# Covering a Greasy Helix Beside Acidic Residues: A Nanobody Against an SCP2 Domain

The target is the SCP2 sterol-binding domain-containing protein from the Asgard group, and the binder is a nanobody, a single antibody domain that grips mainly through three loops, CDR1 to CDR3. The site poses a mixed chemical problem. Oily side chains on its helices need to be covered and kept from water, but acidic side chains sit close by and need partners of their own. A strand beside them offers backbone groups as well. A good binder has to be greasy in some places and charged in others.

Every structure and every effect on binding described here is computed, not measured, and no experiment has yet tested them.

Target sequence: MGTKEQVISALQKWAKKIEDPEVSDRFEDWSKTVQFTMKDLTAHFKFIIENQKARIEEGLDEAPSMSVITTSDIIIGITEGAIDPMEAFMNGDLEAKGNLPDLTKLEVLMDVDDED

Starting nanobody: EVQLQASGGGLVQAGGSLRLSCAASGRTDNILLMAWFRQAPGKEREFVTAIRLERGKTSYTDSVKGRFTISRDNAKNTVYLEMNSLKPEDTAVYYCATLLLPSGGDFYLFFNYFYWGQGTQVTVSS

Here is the predicted structure of the unmutated complex.
């Protein structure tokens, strides 16, 4: 079981990824909030994406564009490349809610590049 | 409604190969991904591999990486599972599954929203 600090650190890695020149163009003119819920920590985090930048705020958004429900160890494992996000979803360890274009963007964040 | 037809199972010696196929028919216009699961006797069904049809990205469980390959045809309605270097522990009923979106622009994805085909038996003898 991870900690809130570890979850925030993991989400911050994705926030930095959005600013990466190889990734940032995929988020041009795209401003959305992803609600992350860690069931094991009973904790919520807002991942706020605005104009190719992102920030994390602890707390619940009442009407997020997307939501992801999982556990701390799963989200940490995904961000470190130890857990395949598709496998986690297929095993029921991760739930996602949102429209298709938005979920496709979320997938870009979750994928660890296998470019080396 | 979508229908899934899995085929290609059989009996093979350890070290051998099989090719499974899964054809989707019916309402196929909003298929997000197609996947293979397997269930050995007395065990829970487990994820094997999936392919996302939009971009063709694949995922594999660790125990099959390097031995199994999922692919799709150009029409995006049939997927194949090439199984090489088969081991007795690969013996299972293999299930094809798909994640299908309802019509419209907005939807909600919940895990276990899969449509399942009938399984095909793969038996690997030592």
């Amino acid at each position: 079981m991870g900690t809130k600090e570890q979850v925030i650190s993991a989400l911050q890695k994705w926030a930095k990824k959005i600013e990466d020149p190889e990734v940032s163009d995929r988020f041009e003119d795209w401003s959305k909030t992803v609600q992350f819920t860690m069931k094991d920590l009973t904790a919520h985090f807002k991942f706020i994406i605005e104009n190719q930048k992102a920030r994390i705020e602890e707390g619940l958004d009442e009407a997020p564009s997307m939501s992801v429900i999982t556990t701390s160890d799963i989200i940490i494992g995904i961000t470190e490349g130890a857990i395949d996000p598709m496998e986690a979803f297929m095993n029921g360890d991760l739930e996602a809610k949102g429209n298709l274009p938005d979920l496709t963007k979320l997938e870009v964040l979750m994928d660890v590049d296998d470019e080396d | 409604e979508v229908q899934l037809q899995a085929s290609g199972g059989g009996l093979v010696q350890a070290g051998g190969s099989l090719r499974l196929s899964c054809a989707a028919s019916g309402r196929t216009d909003n298929i997000l991904l197609m996947a293979w699961f397997r269930q050995a006797p007395g065990k829970e069904r487990e994820f094997v591999t999936a392919i996302r049809l939009e971009r063709g990205k694949t995922s594999y469980t660790d125990s099959v990486k390097g031995r199994f390959t999922i692919s799709r045809d150009n029409a995006k309605n049939t997927v194949y599972l090439e199984m090489n270097s088969l081991k007795p522990e690969d013996t299972a009923v293999y299930y094809c599954a798909t994640l299908l979106l309802p019509s419209g622009g907005d939807f909600y994805l919940f895990f276990n929203y899969f449509y399942w085909g009938q399984g095909t038996q793969v038996t690997v003898s030592s």

Residues are numbered straight along each chain, not by an antibody scheme. In the starting design, the binder's Leu33, Phe37, Phe47 and Phe114 cover the target's Met90, while Leu99 and Phe114 lie against its Phe89. Arg52 and Lys57 form salt bridges with target acids. Each new design changes the best design so far, and replaces it only if predicted to bind better.

## CDR2 and the oily helix

The first design puts tyrosine in place of Ser59, Phe111 and Phe114. The effect of these mutations on binding is predicted to be negative. In the starting design, Ser59 in CDR2 hydrogen-bonds to the target's Asp84 and touches Met86. In CDR3, Phe111 rests on Gly92 and Phe114 covers Phe89 and Met90. The model cannot place the new side chains reliably, so their contacts stay unknown. Tyrosine's hydroxyl may suit the oily surface under Phe114 poorly, but the three changes cannot be separated.

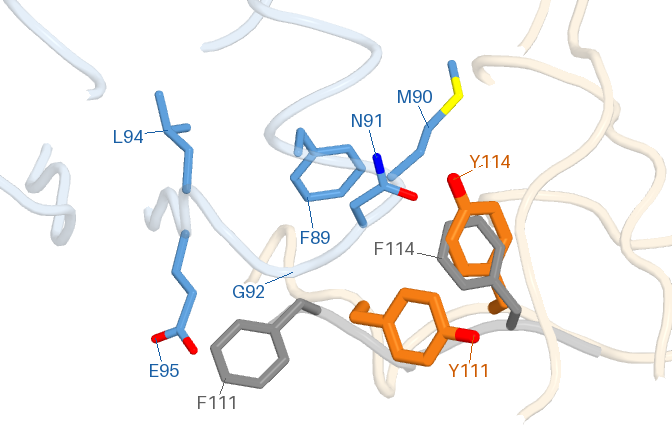
Tyrosine in place of Phe111 and Phe114, with the old side chains in gray, the new ones in orange and target residues including Phe89, Met90 and Gly92 in blue. Each close-up shows one of several predicted models, with close polar atoms joined by dashes; a bond that most other predictions lack is treated as absent in the text.

The next design has tyrosine in place of Leu33, arginine in place of Ser59 and tyrosine in place of Phe114. Regarding the target, this variant is predicted to be a far worse binder than the best design so far, which is still the starting one. Leu33, in CDR1, covers the target's Met86 and Met90. Again the new contacts cannot be read with confidence. Arginine's positive charge might look welcome near Asp84, so charge alone does not explain the result; the polar hydroxyls brought to the methionines are one possible cause.

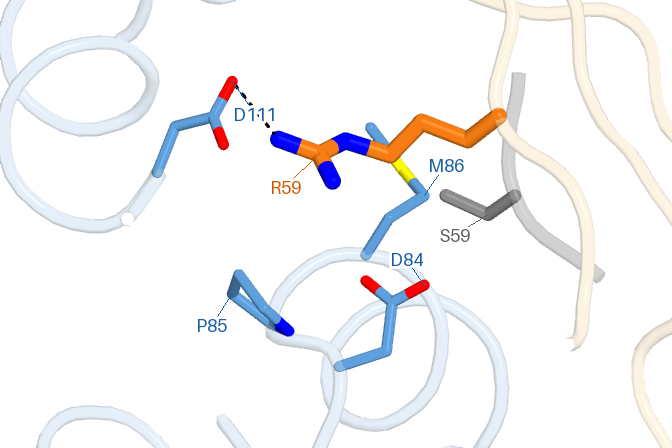
Arginine in place of Ser59, near the target's Asp84, Met86 and Asp111.

Another design combines leucine in place of Ala35, asparagine in place of Ser59 and asparagine in place of Gly105. All told, this variant is predicted to bind the target much more weakly. Ala35 only grazes the target's Met90, and Gly105, in CDR3, has no lasting contact with the target. Ser59 is the one clear contact at stake, and the model is unsure where its replacement goes. Leucine's extra bulk at position 35 may be hard to accommodate, though the contacts do not settle the matter.

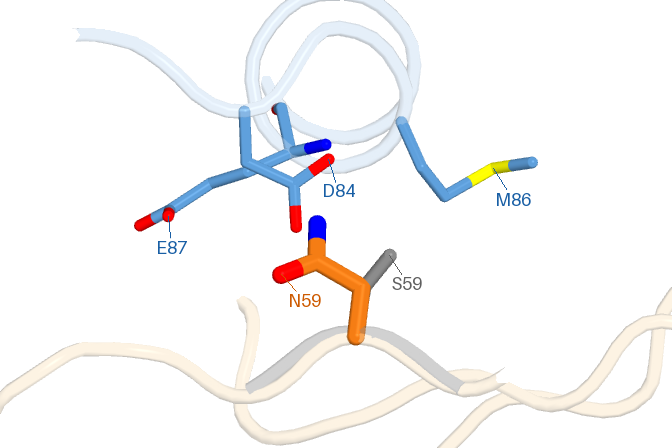
Asparagine in place of Ser59, laid onto the earlier design's pose, near the target's Asp84, Met86 and Glu87.

## The leucines and tyrosine of CDR3

Here glycine stands in place of both Leu99 and Leu101, and glutamine in place of Tyr108. The effect of the three mutations on binding is predicted to be strongly negative. Leu99 lies on the target's Phe89, Leu101 on its Leu100, and Tyr108 on its Lys97. No trustworthy placement emerges for the replacements. Glycine has no side chain to cover an oily neighbor, which probably matters at both leucine positions.

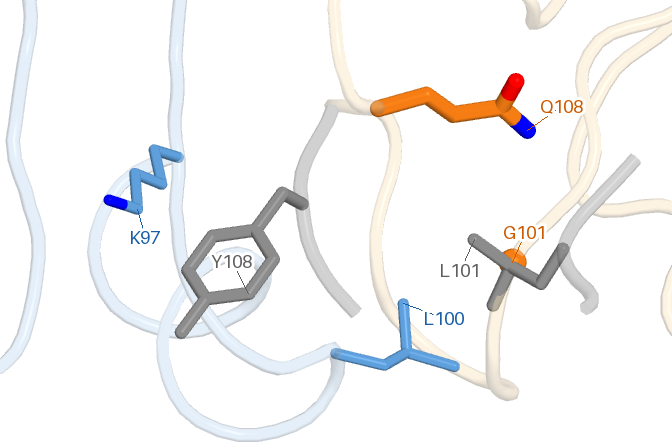
Glutamine in place of Tyr108 and glycine in place of Leu101, laid onto the earlier design's pose, near the target's Lys97 and Leu100.

The following design carries serine in place of Arg52, aspartate in place of Ser59 and isoleucine in place of Leu109. Regarding the target, it is predicted to be a far worse binder than the best design so far. Arg52 forms salt bridges with the target's Glu107 and Asp111 and touches Met86, while Leu109 rests on Leu103. The new arrangement is uncertain. Aspartate at position 59 would bring a second negative charge close to the target's Asp84, a likely source of repulsion.

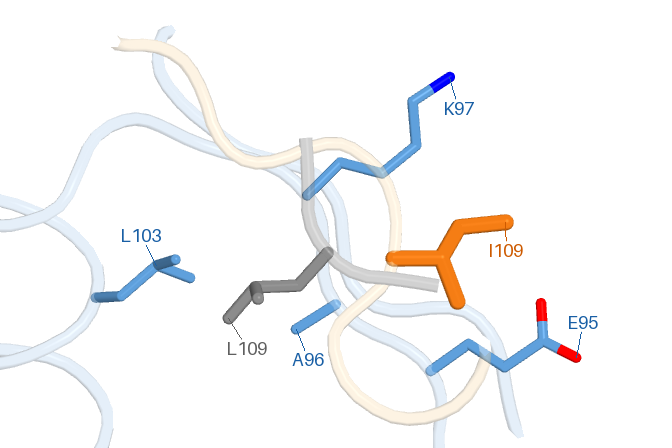
Isoleucine in place of Leu109, near the target's Lys97 and Leu103.

Alanine in place of Leu32, glycine in place of Asp106 and methionine in place of Leu109 come next. All told, this variant is predicted to bind the target more weakly. Leu32, in CDR1, covers the target's Leu100; Asp106 makes only a fleeting contact with Asn99; Leu109 sits on Leu103. The model does not settle on new contacts. Alanine is smaller than leucine and so probably covers less of Leu100, but the other two changes may contribute.

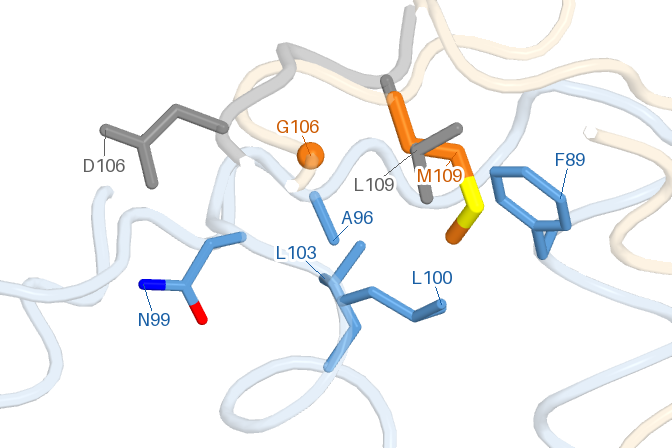
Methionine in place of Leu109 and glycine in place of Asp106, near the target's Asn99, Leu100 and Leu103.

A further design places glutamine at Leu33, tyrosine at Leu101 and leucine at Tyr108. The effect of these mutations on binding is predicted to be negative. The old side chains cover, in turn, the target's Met86 and Met90, its Leu100 and its Lys97. What the new ones do is unclear. Glutamine's polar amide is probably a poor match for the two methionines.

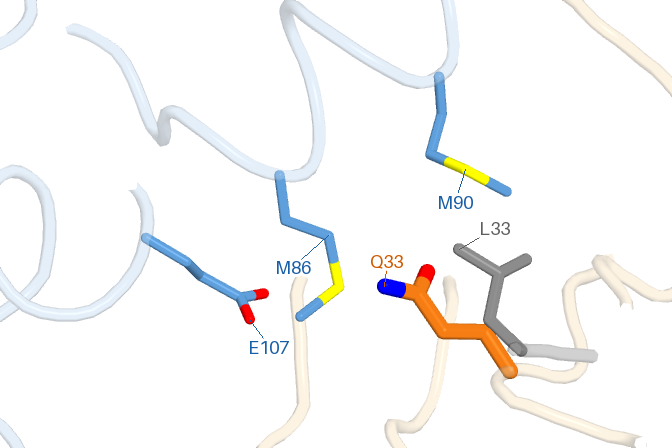
Glutamine in place of Leu33, near the target's Met86, Met90 and Glu107.

The next set is aspartate in place of Gly105, glycine in place of Tyr108 and lysine in place of Leu109. Regarding the target, this variant is predicted to be a worse binder than the best design so far. Gly105 has no steady partner to lose, whereas Tyr108 gives up its place on Lys97 and Leu109 its place on Leu103. The replacements cannot be located with confidence. A charged lysine is an unlikely partner for the oily Leu103, which may be part of the cost.

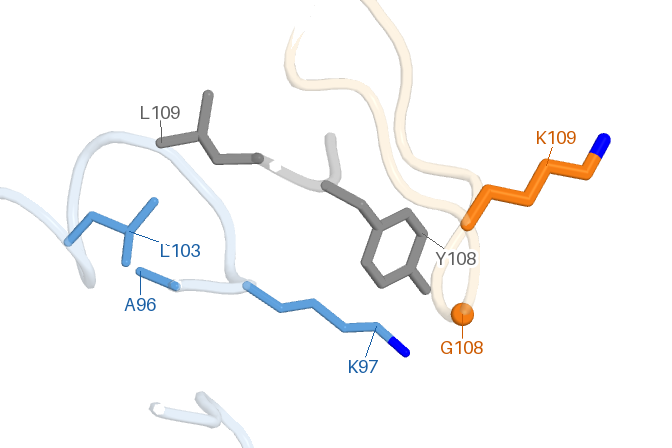
Lysine in place of Leu109 and glycine in place of Tyr108, laid onto the earlier design's pose, near the target's Lys97 and Leu103.

Serine in place of Glu54, leucine in place of Ser59 and tyrosine in place of Phe107 make up another design. All told, it is predicted to bind the target more weakly. Glu54 has no lasting contact, but Phe107, in CDR3, lies against the target's Asn99, Leu100 and Leu103. The new contacts remain unresolved. Leucine's side chain cannot hydrogen-bond to Asp84 as Ser59 does, a plausible part of the loss.

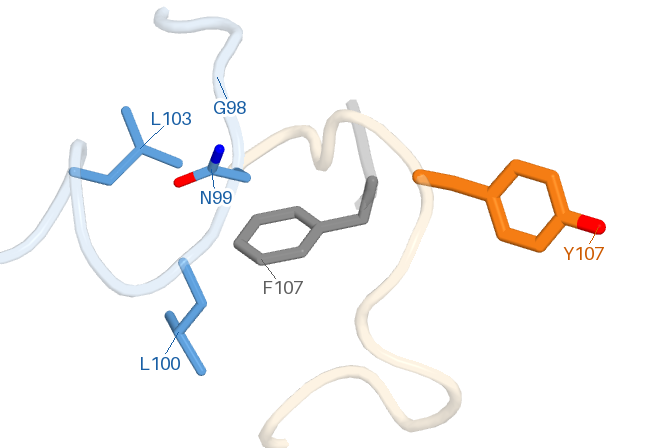
Tyrosine in place of Phe107, near the target's Asn99, Leu100 and Leu103.

## Glu95 at the strand

This design has leucine in place of Arg52, serine in place of Asp106 and arginine in place of Phe111. The effect of the three mutations on binding is predicted to be strongly positive, and all three are carried forward. Arg111 now forms a salt bridge with the target's Glu95, where Phe111 had only rested on Gly92. Leu52 loses Arg52's salt bridges but stays against Met86 and Glu107, and Ser106 makes only slight contact. Nearby, Phe107 reaches Lys97, and Tyr108 leaves Lys97 for a backbone-to-backbone hydrogen bond with Gly98. Pairing opposite charges at Glu95 is a likely contributor, though no design tests it alone.

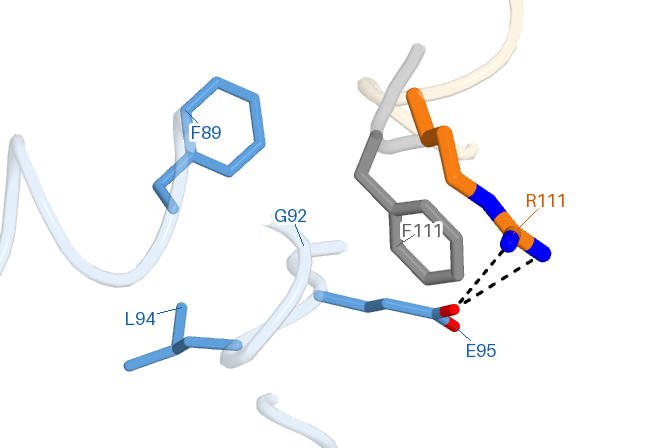
Arginine in place of Phe111, near the target's Phe89, Gly92 and Glu95.

From this new best, the next design puts leucine in place of Phe107, arginine in place of Leu109 and isoleucine in place of Arg111. Regarding the target, it is predicted to be a far worse binder than the best design so far. The whole pose shifts. Ile111 finds no steady contact, and Arg109 lies against Glu95 without restoring the salt bridge. Backbone hydrogen bonds from Tyr108 to Gly98 and from Phe110 to Ala96 also disappear. Isoleucine has no charge to offer Glu95, which probably accounts for some of the loss.

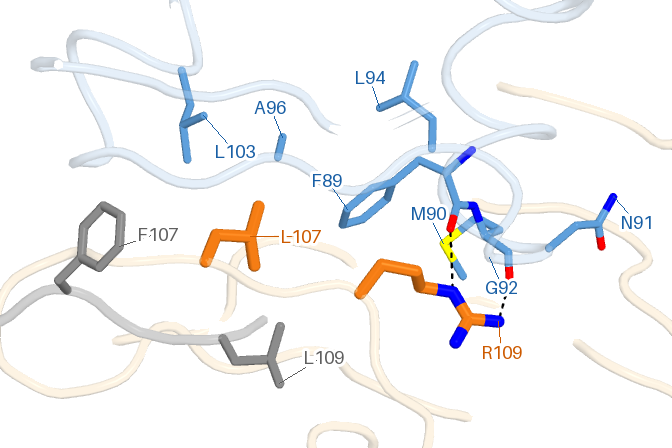
Leucine in place of Phe107 and arginine in place of Leu109, with the old binder laid onto the new pose, near the target's Phe89, Ala96 and Leu103.

## Phe110 between helix and strand

Arginine in place of Lys57, alanine in place of Phe110 and leucine in place of Phe114 are tried together. All told, this variant is predicted to bind the target much more weakly. Phe110 is a hub: its ring touches the target's Phe89, Ala96, Gly98 and Leu103, and its backbone hydrogen-bonds to that of Ala96. Phe114 covers Met90, and Lys57 forms a salt bridge with Asp111. The model offers no dependable view of the replacements. Alanine is far too small to fill the space of a phenylalanine ring, a likely problem at position 110.

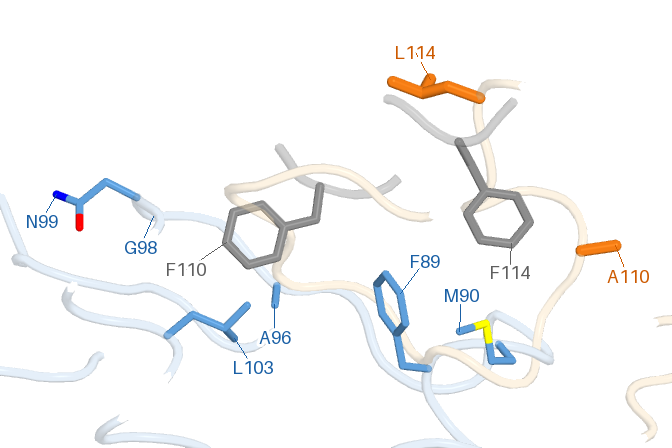
Alanine in place of Phe110 and leucine in place of Phe114, laid onto the earlier design's pose, near the target's Phe89, Met90 and Leu103.

The next design carries glycine in place of Asn30, serine in place of Arg55 and proline in place of Phe110. The effect of these mutations on binding is predicted to be strongly negative. Asn30 only brushes the target's Leu100, while Arg55 forms a salt bridge with Glu107, despite having the like-charged Arg26 of the target nearby. The new contacts are again uncertain. Proline lacks phenylalanine's aromatic ring, so it probably cannot replace the broad oily contact at position 110.

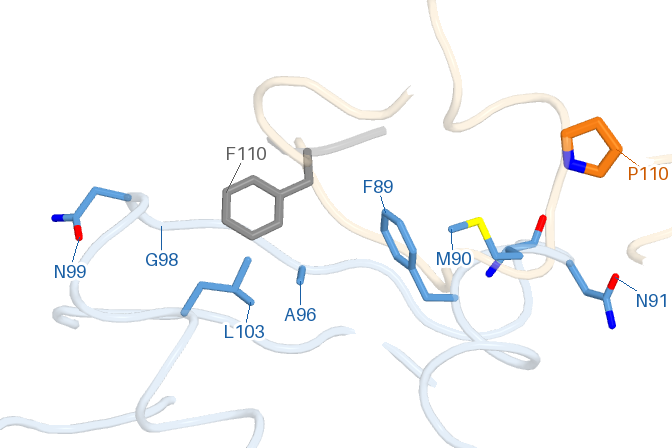
Proline in place of Phe110, laid onto the earlier design's pose, near the target's Phe89, Ala96 and Leu103.

Isoleucine then stands in place of Leu99 and of Phe107, with methionine in place of Phe110. Regarding the target, this variant is predicted to be a far worse binder than the best design so far. Leu99 covers the target's Phe89, and Phe107 lies across Met66, Lys97 and Gly98. All three replacements are still oily, yet the model cannot place them securely. Losing two aromatic rings at once may be the difference, since grease alone evidently does not suffice here.

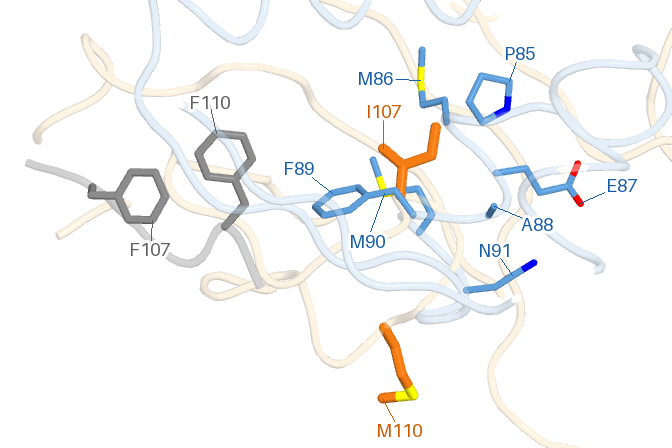
Isoleucine in place of Phe107 and methionine in place of Phe110, laid onto the earlier design's pose, near the target's Met86, Phe89 and Met90.

Glycine in place of Leu33, phenylalanine in place of Leu109 and asparagine in place of Phe110 form another design. All told, it is predicted to bind the target more weakly. Phe109 takes over part of Phe110's role, touching the target's Phe89 and Leu103 and making the backbone hydrogen bond to Ala96, while Asn110 turns to Glu95. Gly33, however, touches nothing steadily. With no side chain there, Met90 is probably less well covered.

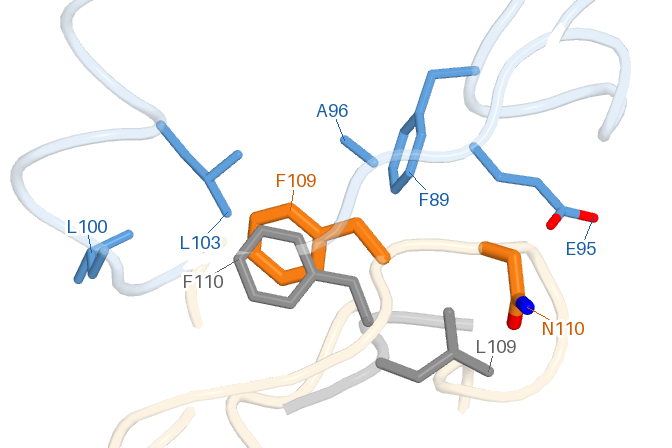
Asparagine in place of Phe110 and phenylalanine in place of Leu109, with the old binder laid onto the new pose, near the target's Phe89, Glu95 and Leu103.

## The CDR3 tip and the acids facing CDR2

This design has arginine in place of Lys57, tyrosine in place of Gly105 and phenylalanine in place of Tyr108. The effect of the mutations on binding is predicted to be positive, and they join the best design so far. Arg57 forms its salt bridge with the target's Asp84 instead of Asp111. Tyr105 rests on Pro101, where glycine had no steady contact, and Phe108 keeps the backbone hydrogen bond to Gly98. Leu33 also regains Met86. The new aromatic contact with Pro101 may help, but the three changes arrive together.

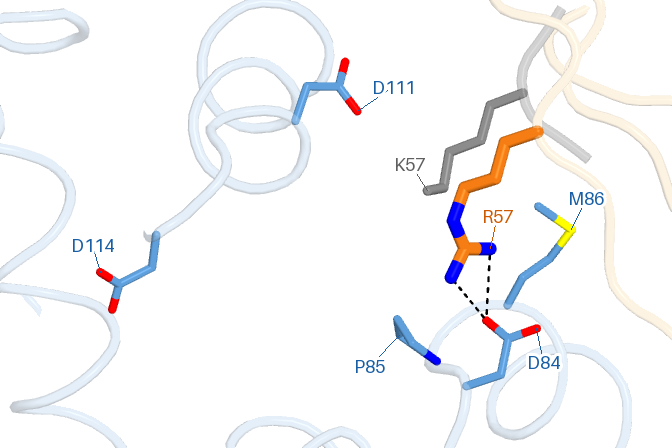
Arginine in place of Lys57, near the target's Asp84, Met86 and Asp111.

Alanine in place of Asn30, tyrosine in place of Phe108 and lysine in place of Phe110 follow. Regarding the target, this variant is predicted to be a worse binder than the best design so far. Ala30 loses Asn30's contact with Leu100, and Tyr108 returns to Lys97. Lys110 lies against Glu95 but gives up Phe110's contacts with Phe89, Ala96 and Leu103, along with the backbone hydrogen bond. A charged side chain is probably a poor substitute for a ring in that oily setting.

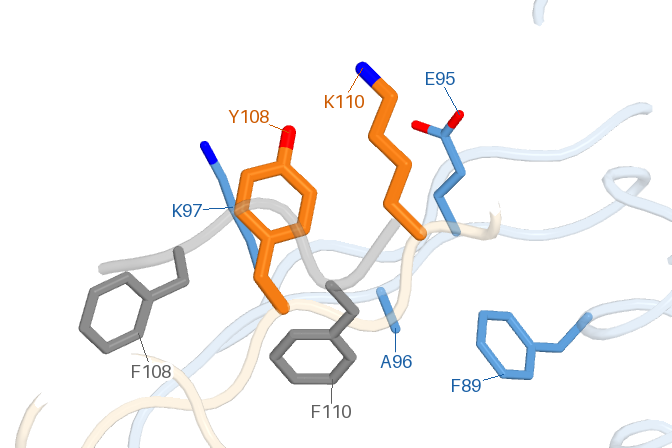
Lysine in place of Phe110 and tyrosine in place of Phe108, with the old binder laid onto the new pose, near the target's Phe89, Glu95 and Lys97.

Leucine in place of Gly104, aspartate in place of Tyr105 and leucine in place of Phe110 are combined next. All told, this variant is predicted to bind the target more weakly. Leu104 gains Leu100, and Leu110 keeps Phe89, Ala96, Leu103 and the backbone hydrogen bond, but it loses Lys97 and Gly98. Asp105 only grazes Asn99 and no longer covers Pro101. Aspartate has no ring to lay on that proline, which may be part of the cost.

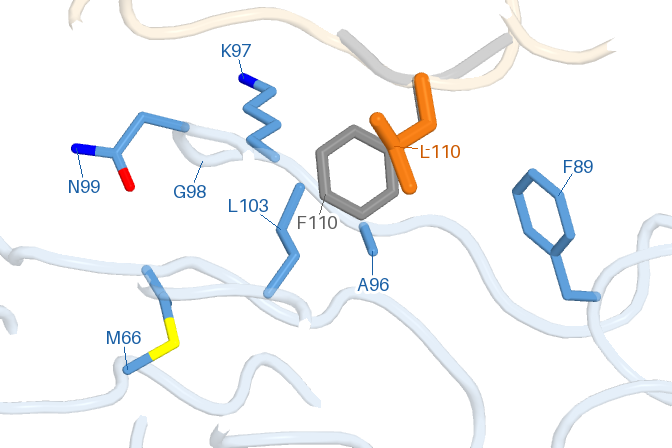
Leucine in place of Phe110, near the target's Phe89, Lys97, Gly98 and Leu103.

The overall best is therefore the design with leucine at 52, arginine at 57, tyrosine at 105, serine at 106, phenylalanine at 108 and arginine at 111. It is predicted to bind far better than the starting nanobody.

Final nanobody: EVQLQASGGGLVQAGGSLRLSCAASGRTDNILLMAWFRQAPGKEREFVTAILLERGRTSYTDSVKGRFTISRDNAKNTVYLEMNSLKPEDTAVYYCATLLLPSGYSFFLFRNYFYWGQGTQVTVSS

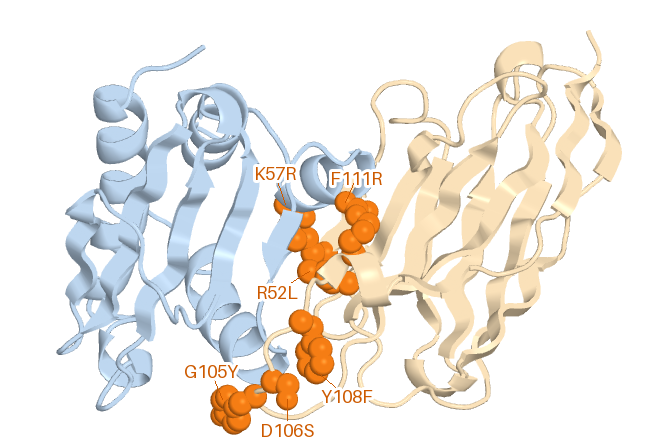
The whole final complex, with the target in pale blue, the binder in pale orange and the side chains that differ from the start as orange spheres.

## What this target wants from a binder

The predictions favor an oily, largely aromatic core. Phe110 is its center, and all six replacements tried there, whether small, polar, charged or simply oily, appear in weaker designs. Each came with other mutations, so the pattern is suggestive, not proven. Phe114 over Phe89 and Met90, and Leu33 over Met86 and Met90, also look worth keeping. So do Leu99, Leu101, Phe107 and Leu109, with the same caution.

Around this core, the predictions favor positive charge where it meets an acid: Arg111 at Glu95, Arg57 at Asp84, and Arg55 at Glu107 and Asp111. Charge is not needed everywhere, since Leu52 against Met86 belongs to the best design although it replaces an arginine. Ser59, which hydrogen-bonds to Asp84, is best left alone on present evidence. At the tip of CDR3, tyrosine at 105 suits Pro101, and phenylalanine at 108 goes with a backbone hydrogen bond to Gly98.

What to avoid follows from this: polar or charged groups pushed into the oily core, glycine where a side chain covers the helix, and an uncharged residue opposite Glu95.